Nanobody design against a stress-response A/B barrel protein

The target, a stress-response A/B barrel domain-containing protein from Selenastraceae: MAAHVQHVVVIKFQEHTSDDQIAAFFADALEMTKHIPGITKFVHGPNCSPEGLTGDFTHAFIMSFESAAARDGYLPHDKHEEFKAKWLPSVEKIFVIDI

The starting nanobody: QVQLQESGGGSVQPGGSLTLSCAASGYIFSELWMGWFRQAPGKENEGVAAITDSSRATTYADSVKGRFTISRDNAKDTVYLRMNSLKPEDTAIYYCASFRLNPESGIFERYWGQGTQVTVSS

Predicted structure:
Amino acid sequence: MAAHVQHVVVIKFQEHTSDDQIAAFFADALEMTKHIPGITKFVHGPNCSPEGLTGDFTHAFIMSFESAAARDGYLPHDKHEEFKAKWLPSVEKIFVIDI
Amino acid sequence: QVQLQESGGGSVQPGGSLTLSCAASGYIFSELWMGWFRQAPGKENEGVAAITDSSRATTYADSVKGRFTISRDNAKDTVYLRMNSLKPEDTAIYYCASFRLNPESGIFERYWGQGTQVTVSS
């Protein structure tokens, strides 16, 4: 199956977001993936690039979908809506690219 | 640019109620995630409530659950925070915020209003 989609999300959290809150963000994201069809992989972590080319973004995740249709179904999914409502208050900015 | 203007702040006694409004302009309101934040004297800014662009999901800080309600009226380009059973610890400047795509940078980022003061005192 050659039509996989990698959904790449680069994140800066609000200044006072604790390490525990950041961990909870990614734990909730992982739990969300278990309830949404067509997600095949989820990886995340803090920026570890030494090149100084990340601006002030601090974290990223990559969510892999079996198809563009699966990605399209994720975007309006109720579990994704709940996740956004809970966690966007803790986010300062995000950048997204799908490949 | 998105412009956000809060109103409805003021002084009330403990147990009282207020409703804050935030009028948005400069963007398509139905595409905006909207939230309320507050900052008490000597405290860090904290999220109070949020509602997604679709209005299908809301969230509340634990300290306000059951007392505050966020809602939006897309015909009036306005988000509301109805605050009941107010306590002295709810005293703060309340800020409206949104997220939208910055078309120049391609970054989805937060925009803030100017704030409105809420004071709860006996």

Residues are numbered sequentially along each chain, without an antibody numbering scheme. All structures and outcomes here were computed, and none was confirmed by experiment.

The site comprised a helical stretch of the target, from Asp78 to Pro89, and the strand beginning at Glu92. The binder's CDR2 met the acidic end of the helix, CDR1 and the framework covered target Leu88 and Pro89, and CDR3 lay along the strand. Each variant was compared with the parent, meaning the best design up to that point.

1. T52S changed binder Thr52 in CDR2, which hydrogen-bonded to target Glu81 and packed against Glu81 and Ala85. In summary, it was a predicted setback. The variant could not be placed reliably, so any explanation is tentative. Serine keeps the hydroxyl, suggesting that threonine's methyl group also mattered.

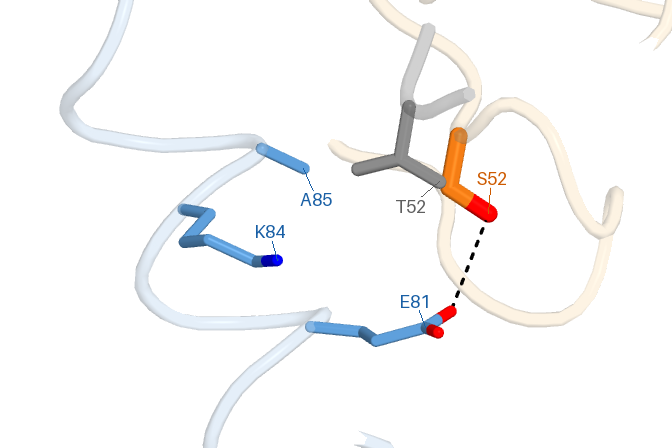
T52S beside target Glu81, Lys84 and Ala85, with the old side chain gray, the new one orange and target residues blue. Here and below, any dashes link polar atoms that lie close in one sampled model; some don't hold up in repeat predictions, and the text doesn't count them.

2. I107M changed binder Ile107 in CDR3, which rested against target Phe57 and Lys93. Think of it as a downgrade to predicted binding. Methionine touched target Glu92 and Lys93 but left Phe57, and binder Phe108 lost its backbone hydrogen bond to target Ile94. The branched isoleucine probably seated this loop better.

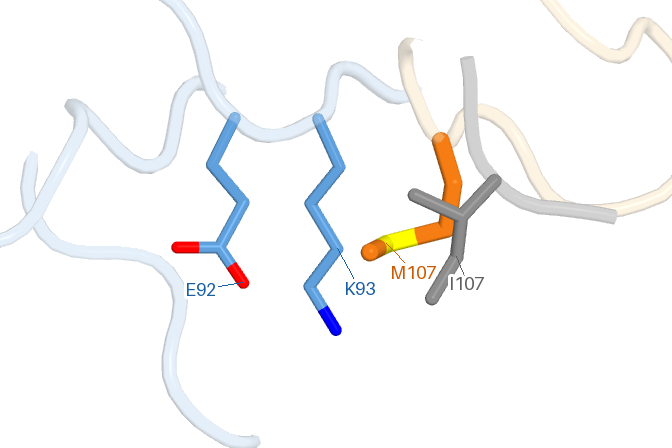
I107M near target Glu92 and Lys93, with the old binder overlaid on the new pose.

3. W33L replaced binder Trp33 in CDR1, which covered target Leu88 and Pro89. For this binder, the change was predicted to be binding-neutral, and the parent stayed. Leucine kept target Leu88 and traded Pro89 for Lys84, so this nonpolar patch apparently did not require an aromatic ring.

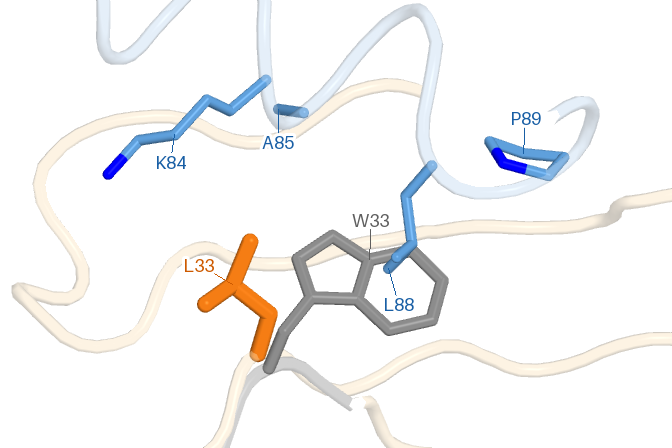
W33L with target Lys84, Ala85, Leu88 and Pro89.

4. I107E put an acid in place of binder Ile107, the contact for target Phe57 and Lys93. The variant's modelled association was disfavored relative to the parent. Glutamate touched target Lys93 without forming a salt bridge and lost Phe57, while binder Phe99 left target Leu88 and Val91. Nonpolar packing seemed more valuable than a nearby opposite charge.

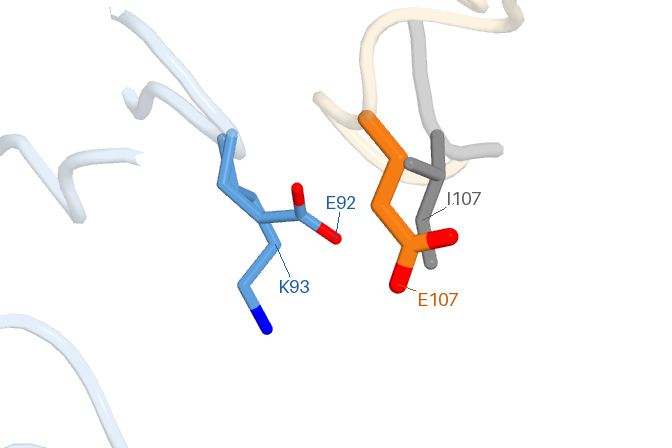
I107E near target Glu92 and Lys93, with the old binder overlaid on the new pose.

5. A57P changed binder Ala57 in CDR2, which lay against target Glu81. With it, the binder was predicted to hold the target far less firmly. No trustworthy pose emerged. Proline restricts the backbone and removes an amide hydrogen, which may have distorted CDR2.

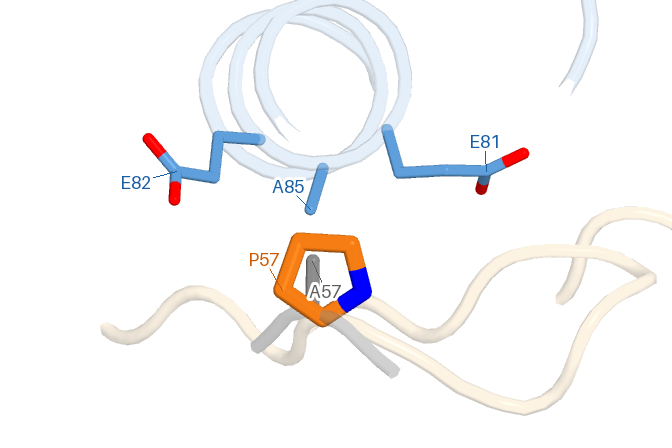
A57P with target Glu81, Glu82 and Ala85.

6. E109R reversed the charge of binder Glu109 in CDR3, which touched target Lys93. The computed result was a setback. Arginine still touched that lysine but brought positive charges together, making repulsion the likely cost.

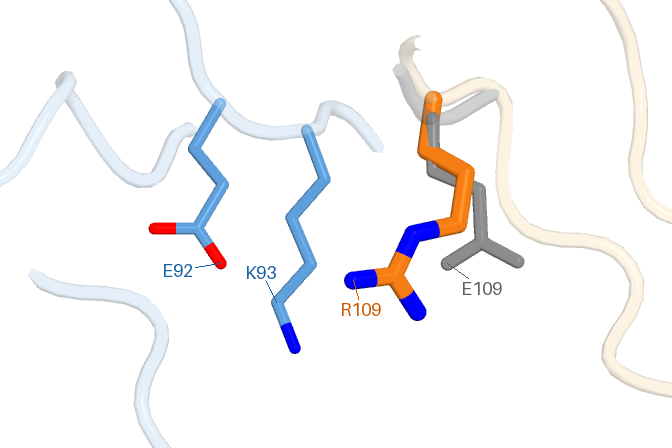
E109R beside target Glu92 and Lys93.

7. R110T replaced binder Arg110 in CDR3, which packed against target Gln14 and Pro89, hydrogen-bonded to the backbone of Leu88, Pro89 and Val91, and paired its own backbone with that of Glu92. This amounted to a downgrade in predicted binding. The pose was uncertain, but threonine is presumably too short to reproduce that network.

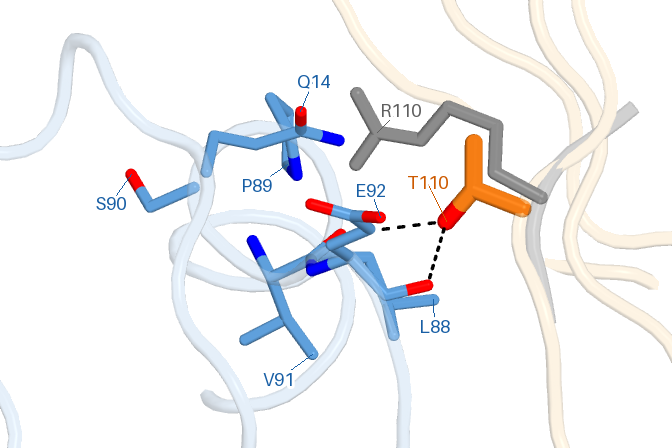
R110T with target Gln14 and Leu88 through Glu92.

8. F29D changed binder Phe29 in CDR1, which had no consistent contact with the target. For this binder, the change helped predicted binding, and the variant became the parent. Aspartate made no consistent contact either. However, binder Leu32 now packed on target Leu88, Trp33 hydrogen-bonded to that leucine's backbone, and binder Thr52 shifted its packing from target Glu81 to Lys84. The benefit was probably indirect, through a resettling of CDR1.

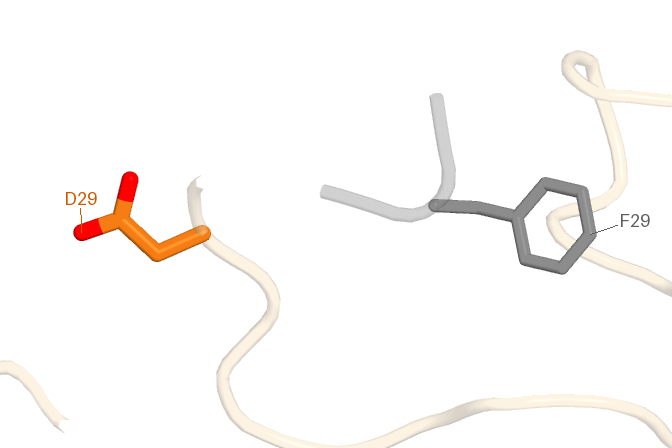
F29D, with the old binder overlaid on the new pose and no target residue near enough to draw.

9. R110S shortened binder Arg110, which in the new parent hydrogen-bonded to target Gln14 and the backbone of Pro89 and Val91. The variant's predicted association was strongly disfavored relative to the parent. Serine bonded to target Gln14 and the backbone of Val91 and Glu92, but lost the Pro89 bond and the packing on Gln14. As with threonine, a small hydroxyl side chain seemed unable to replace arginine's reach and charge.

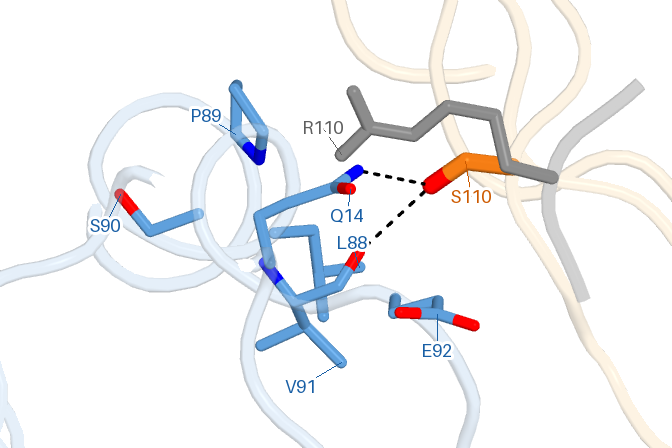
R110S with target Gln14 and Leu88 through Glu92.

10. T52M replaced binder Thr52, then hydrogen-bonded to target Glu81 and packed against Lys84 and Ala85. With methionine, the binder held the target far less firmly in the prediction. The longer side chain reached target Leu88 but gave up the Glu81 bond. Binder Asp53 lost its salt bridge to target Lys84, and binder Arg56 its bond to the backbone of target Pro76. Added bulk and a missing hydroxyl likely unsettled CDR2.

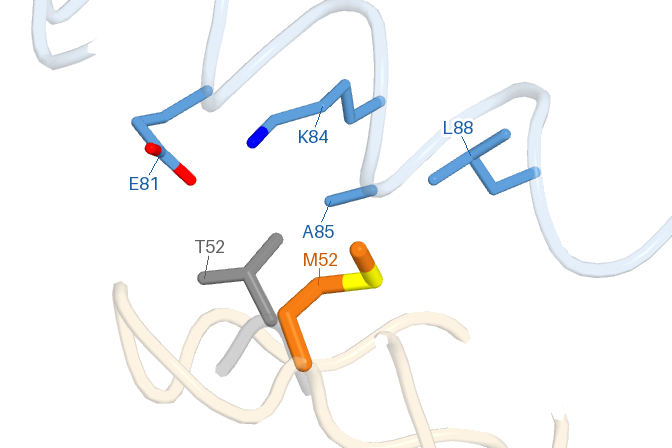
T52M among target Glu81, Lys84, Ala85 and Leu88.

11. D53N removed the charge of binder Asp53 in CDR2, which sat near target Glu81 and formed a salt bridge with Lys84. Overall, it was predicted to be a neutral change and was not kept. Asparagine only grazed both residues, so losing a repulsion and an attraction together may have cancelled out.

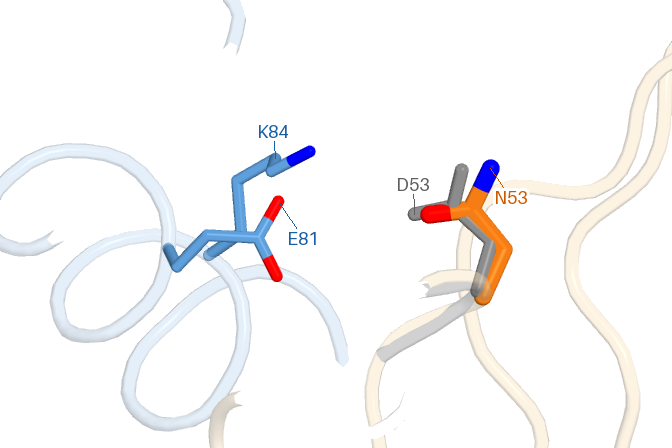
D53N with target Glu81 and Lys84.

12. I107R placed a positive charge at binder Ile107, still packed against target Phe57 and Lys93. Think of it as a predicted downgrade to binding. Arginine formed salt bridges with target Asp56 and Glu92, but approached Lys12 and Lys93, and CDR1 lost its contacts with target Leu88. Like methionine and glutamate, it left target Phe57, suggesting that this nonpolar contact mattered.

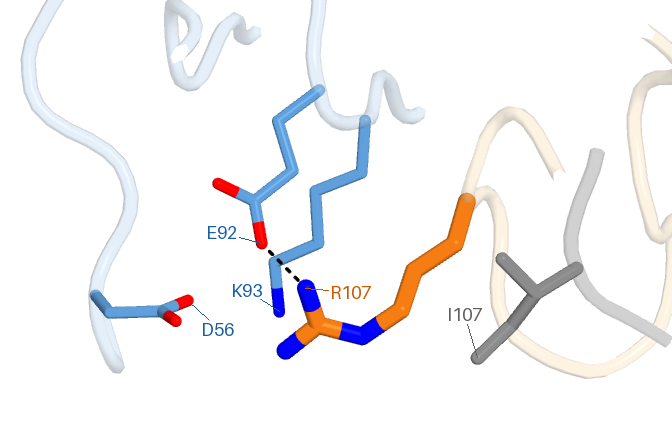
I107R near target Asp56, Glu92 and Lys93, with the old binder overlaid on the new pose.

13. T58Y enlarged binder Thr58 in CDR2, which only brushed target Ala85. The change was binding-neutral in the model, and the parent stayed. Tyrosine made equally little contact, probably because the position pointed away from the interface.

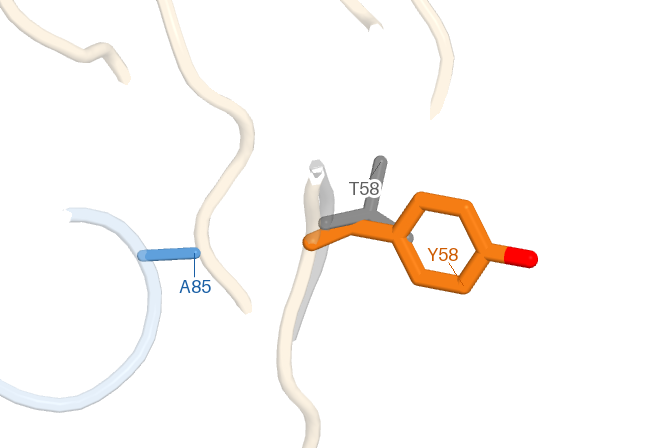
T58Y near target Ala85.

14. F99M replaced binder Phe99 in CDR3, which lay across target Val91, Glu92, Lys93 and Ile94. The variant's predicted association was favored over the parent's, and the change was carried forward. Methionine kept all these partners except Lys93. Binder Arg110 gained a salt bridge to target Glu92, while binder Thr52 and Thr59 gained packing on target Glu81 and Lys86, respectively. A flexible nonpolar chain may have let the surrounding residues settle better than the rigid ring did.

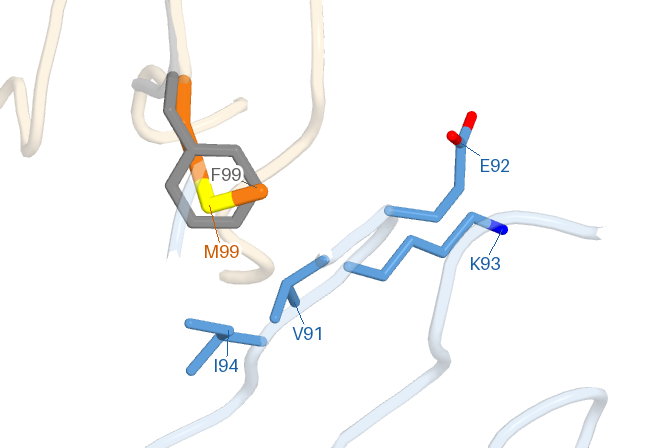
F99M against target Val91, Glu92, Lys93 and Ile94.

15. W33I replaced binder Trp33, which now covered target Leu88 and Pro89 and hydrogen-bonded to the Leu88 backbone. With isoleucine, the binder was predicted to hold the target more firmly, making this variant the parent. Isoleucine lost the bond but kept both packing partners and added target Ala85. Binder Met99 also reached target Leu88, and binder Arg110 moved a backbone-directed bond from target Pro89 to Leu88. Isoleucine's shape may have suited the patch better than leucine's, which had missed Pro89, although the two were tried in different parents.

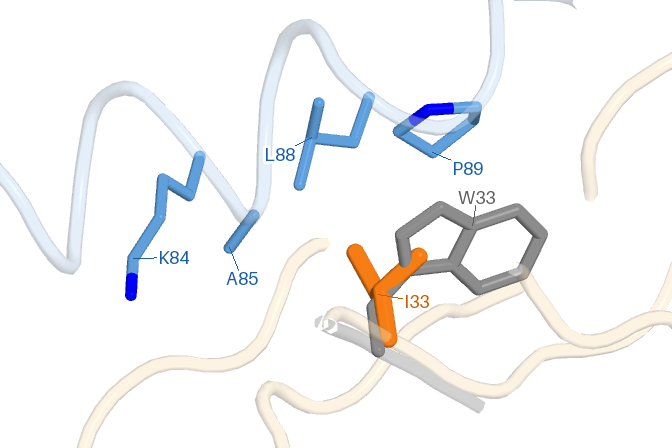
W33I with target Lys84, Ala85, Leu88 and Pro89.

16. F108W enlarged binder Phe108 in CDR3, which packed on target Ile94 and shared a backbone hydrogen bond with it. The predicted effect was neutral, so phenylalanine stayed. Tryptophan preserved both interactions, and its larger ring apparently added nothing useful.

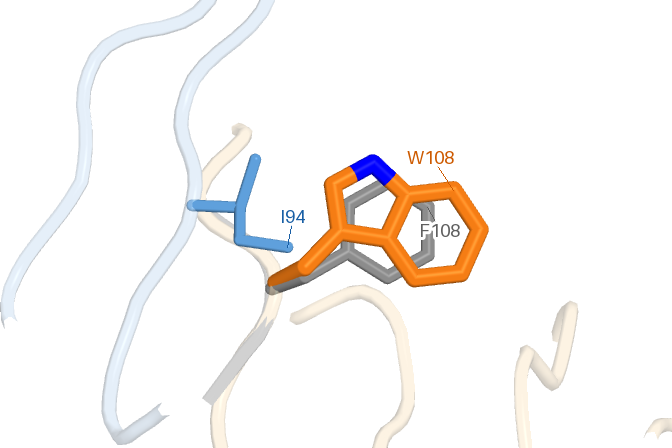
F108W beside target Ile94.

17. V in place of T at binder position 52, written T52V, swapped a hydroxyl for a methyl where threonine hydrogen-bonded to target Glu81 and packed against Glu81, Lys84 and Ala85. Think of it as a large downgrade to predicted binding. Valine kept target Lys84 and Ala85 but lost Glu81, and binder Arg56 lost its bond to target Pro76. New bonds from binder Ser54 and Ser55 did not compensate. Taken with serine and methionine, this suggested that the position needed both threonine's hydroxyl and its branched shape.

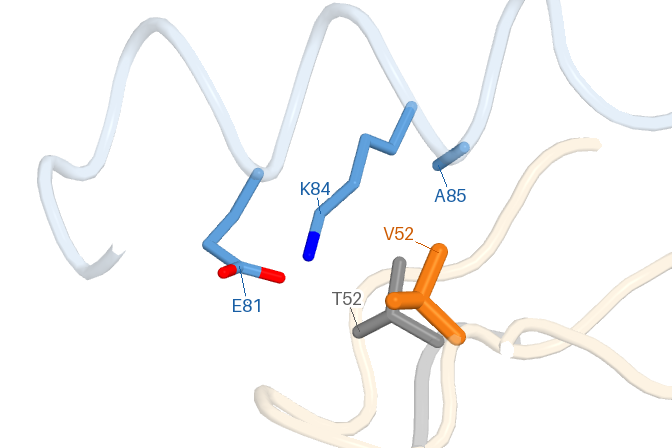
T52V with target Glu81, Lys84 and Ala85.

The best design overall was variant 15, carrying F29D, F99M and W33I. It was predicted to bind far better than the start, with a confidently modelled interface.

Its sequence: QVQLQESGGGSVQPGGSLTLSCAASGYIDSELIMGWFRQAPGKENEGVAAITDSSRATTYADSVKGRFTISRDNAKDTVYLRMNSLKPEDTAIYYCASMRLNPESGIFERYWGQGTQVTVSS

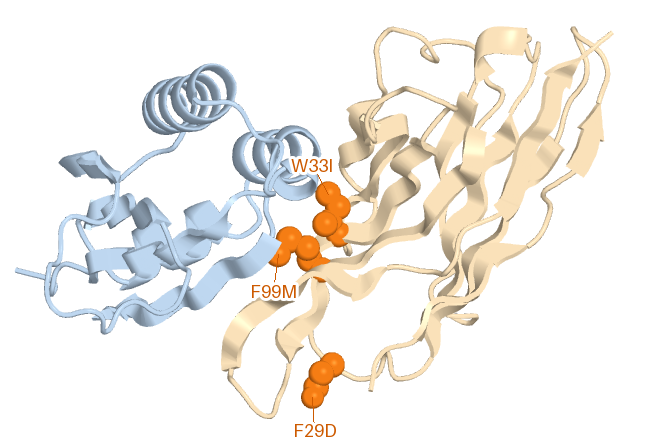
The whole final complex, with the target pale blue, the binder pale orange and side chains that differ from the start as orange spheres.

At the acidic end of the target's helix, the predictions favored binder Thr52 bonded to target Glu81. Binder Ser54 and Arg56 supported it, the latter forming salt bridges with target Asp78 and Glu81, though neither was varied. Over target Ala85, Leu88, Pro89, Val91 and Ile94, they favored medium-sized nonpolar side chains, namely binder Ile33 and Met99. Along the strand, they favored binder Ile107 against target Phe57, either aromatic tried at binder position 108 with its backbone paired to target Ile94, and a long Arg110 reaching the target's backbone. Binder Asp29 appeared to help indirectly, while positions 53 and 58 tolerated the changes tried.

The predictions argued against replacing binder Thr52 or Ile107, shortening Arg110, introducing proline at binder position 57, or placing a positive charge at binder position 109 beside target Lys93.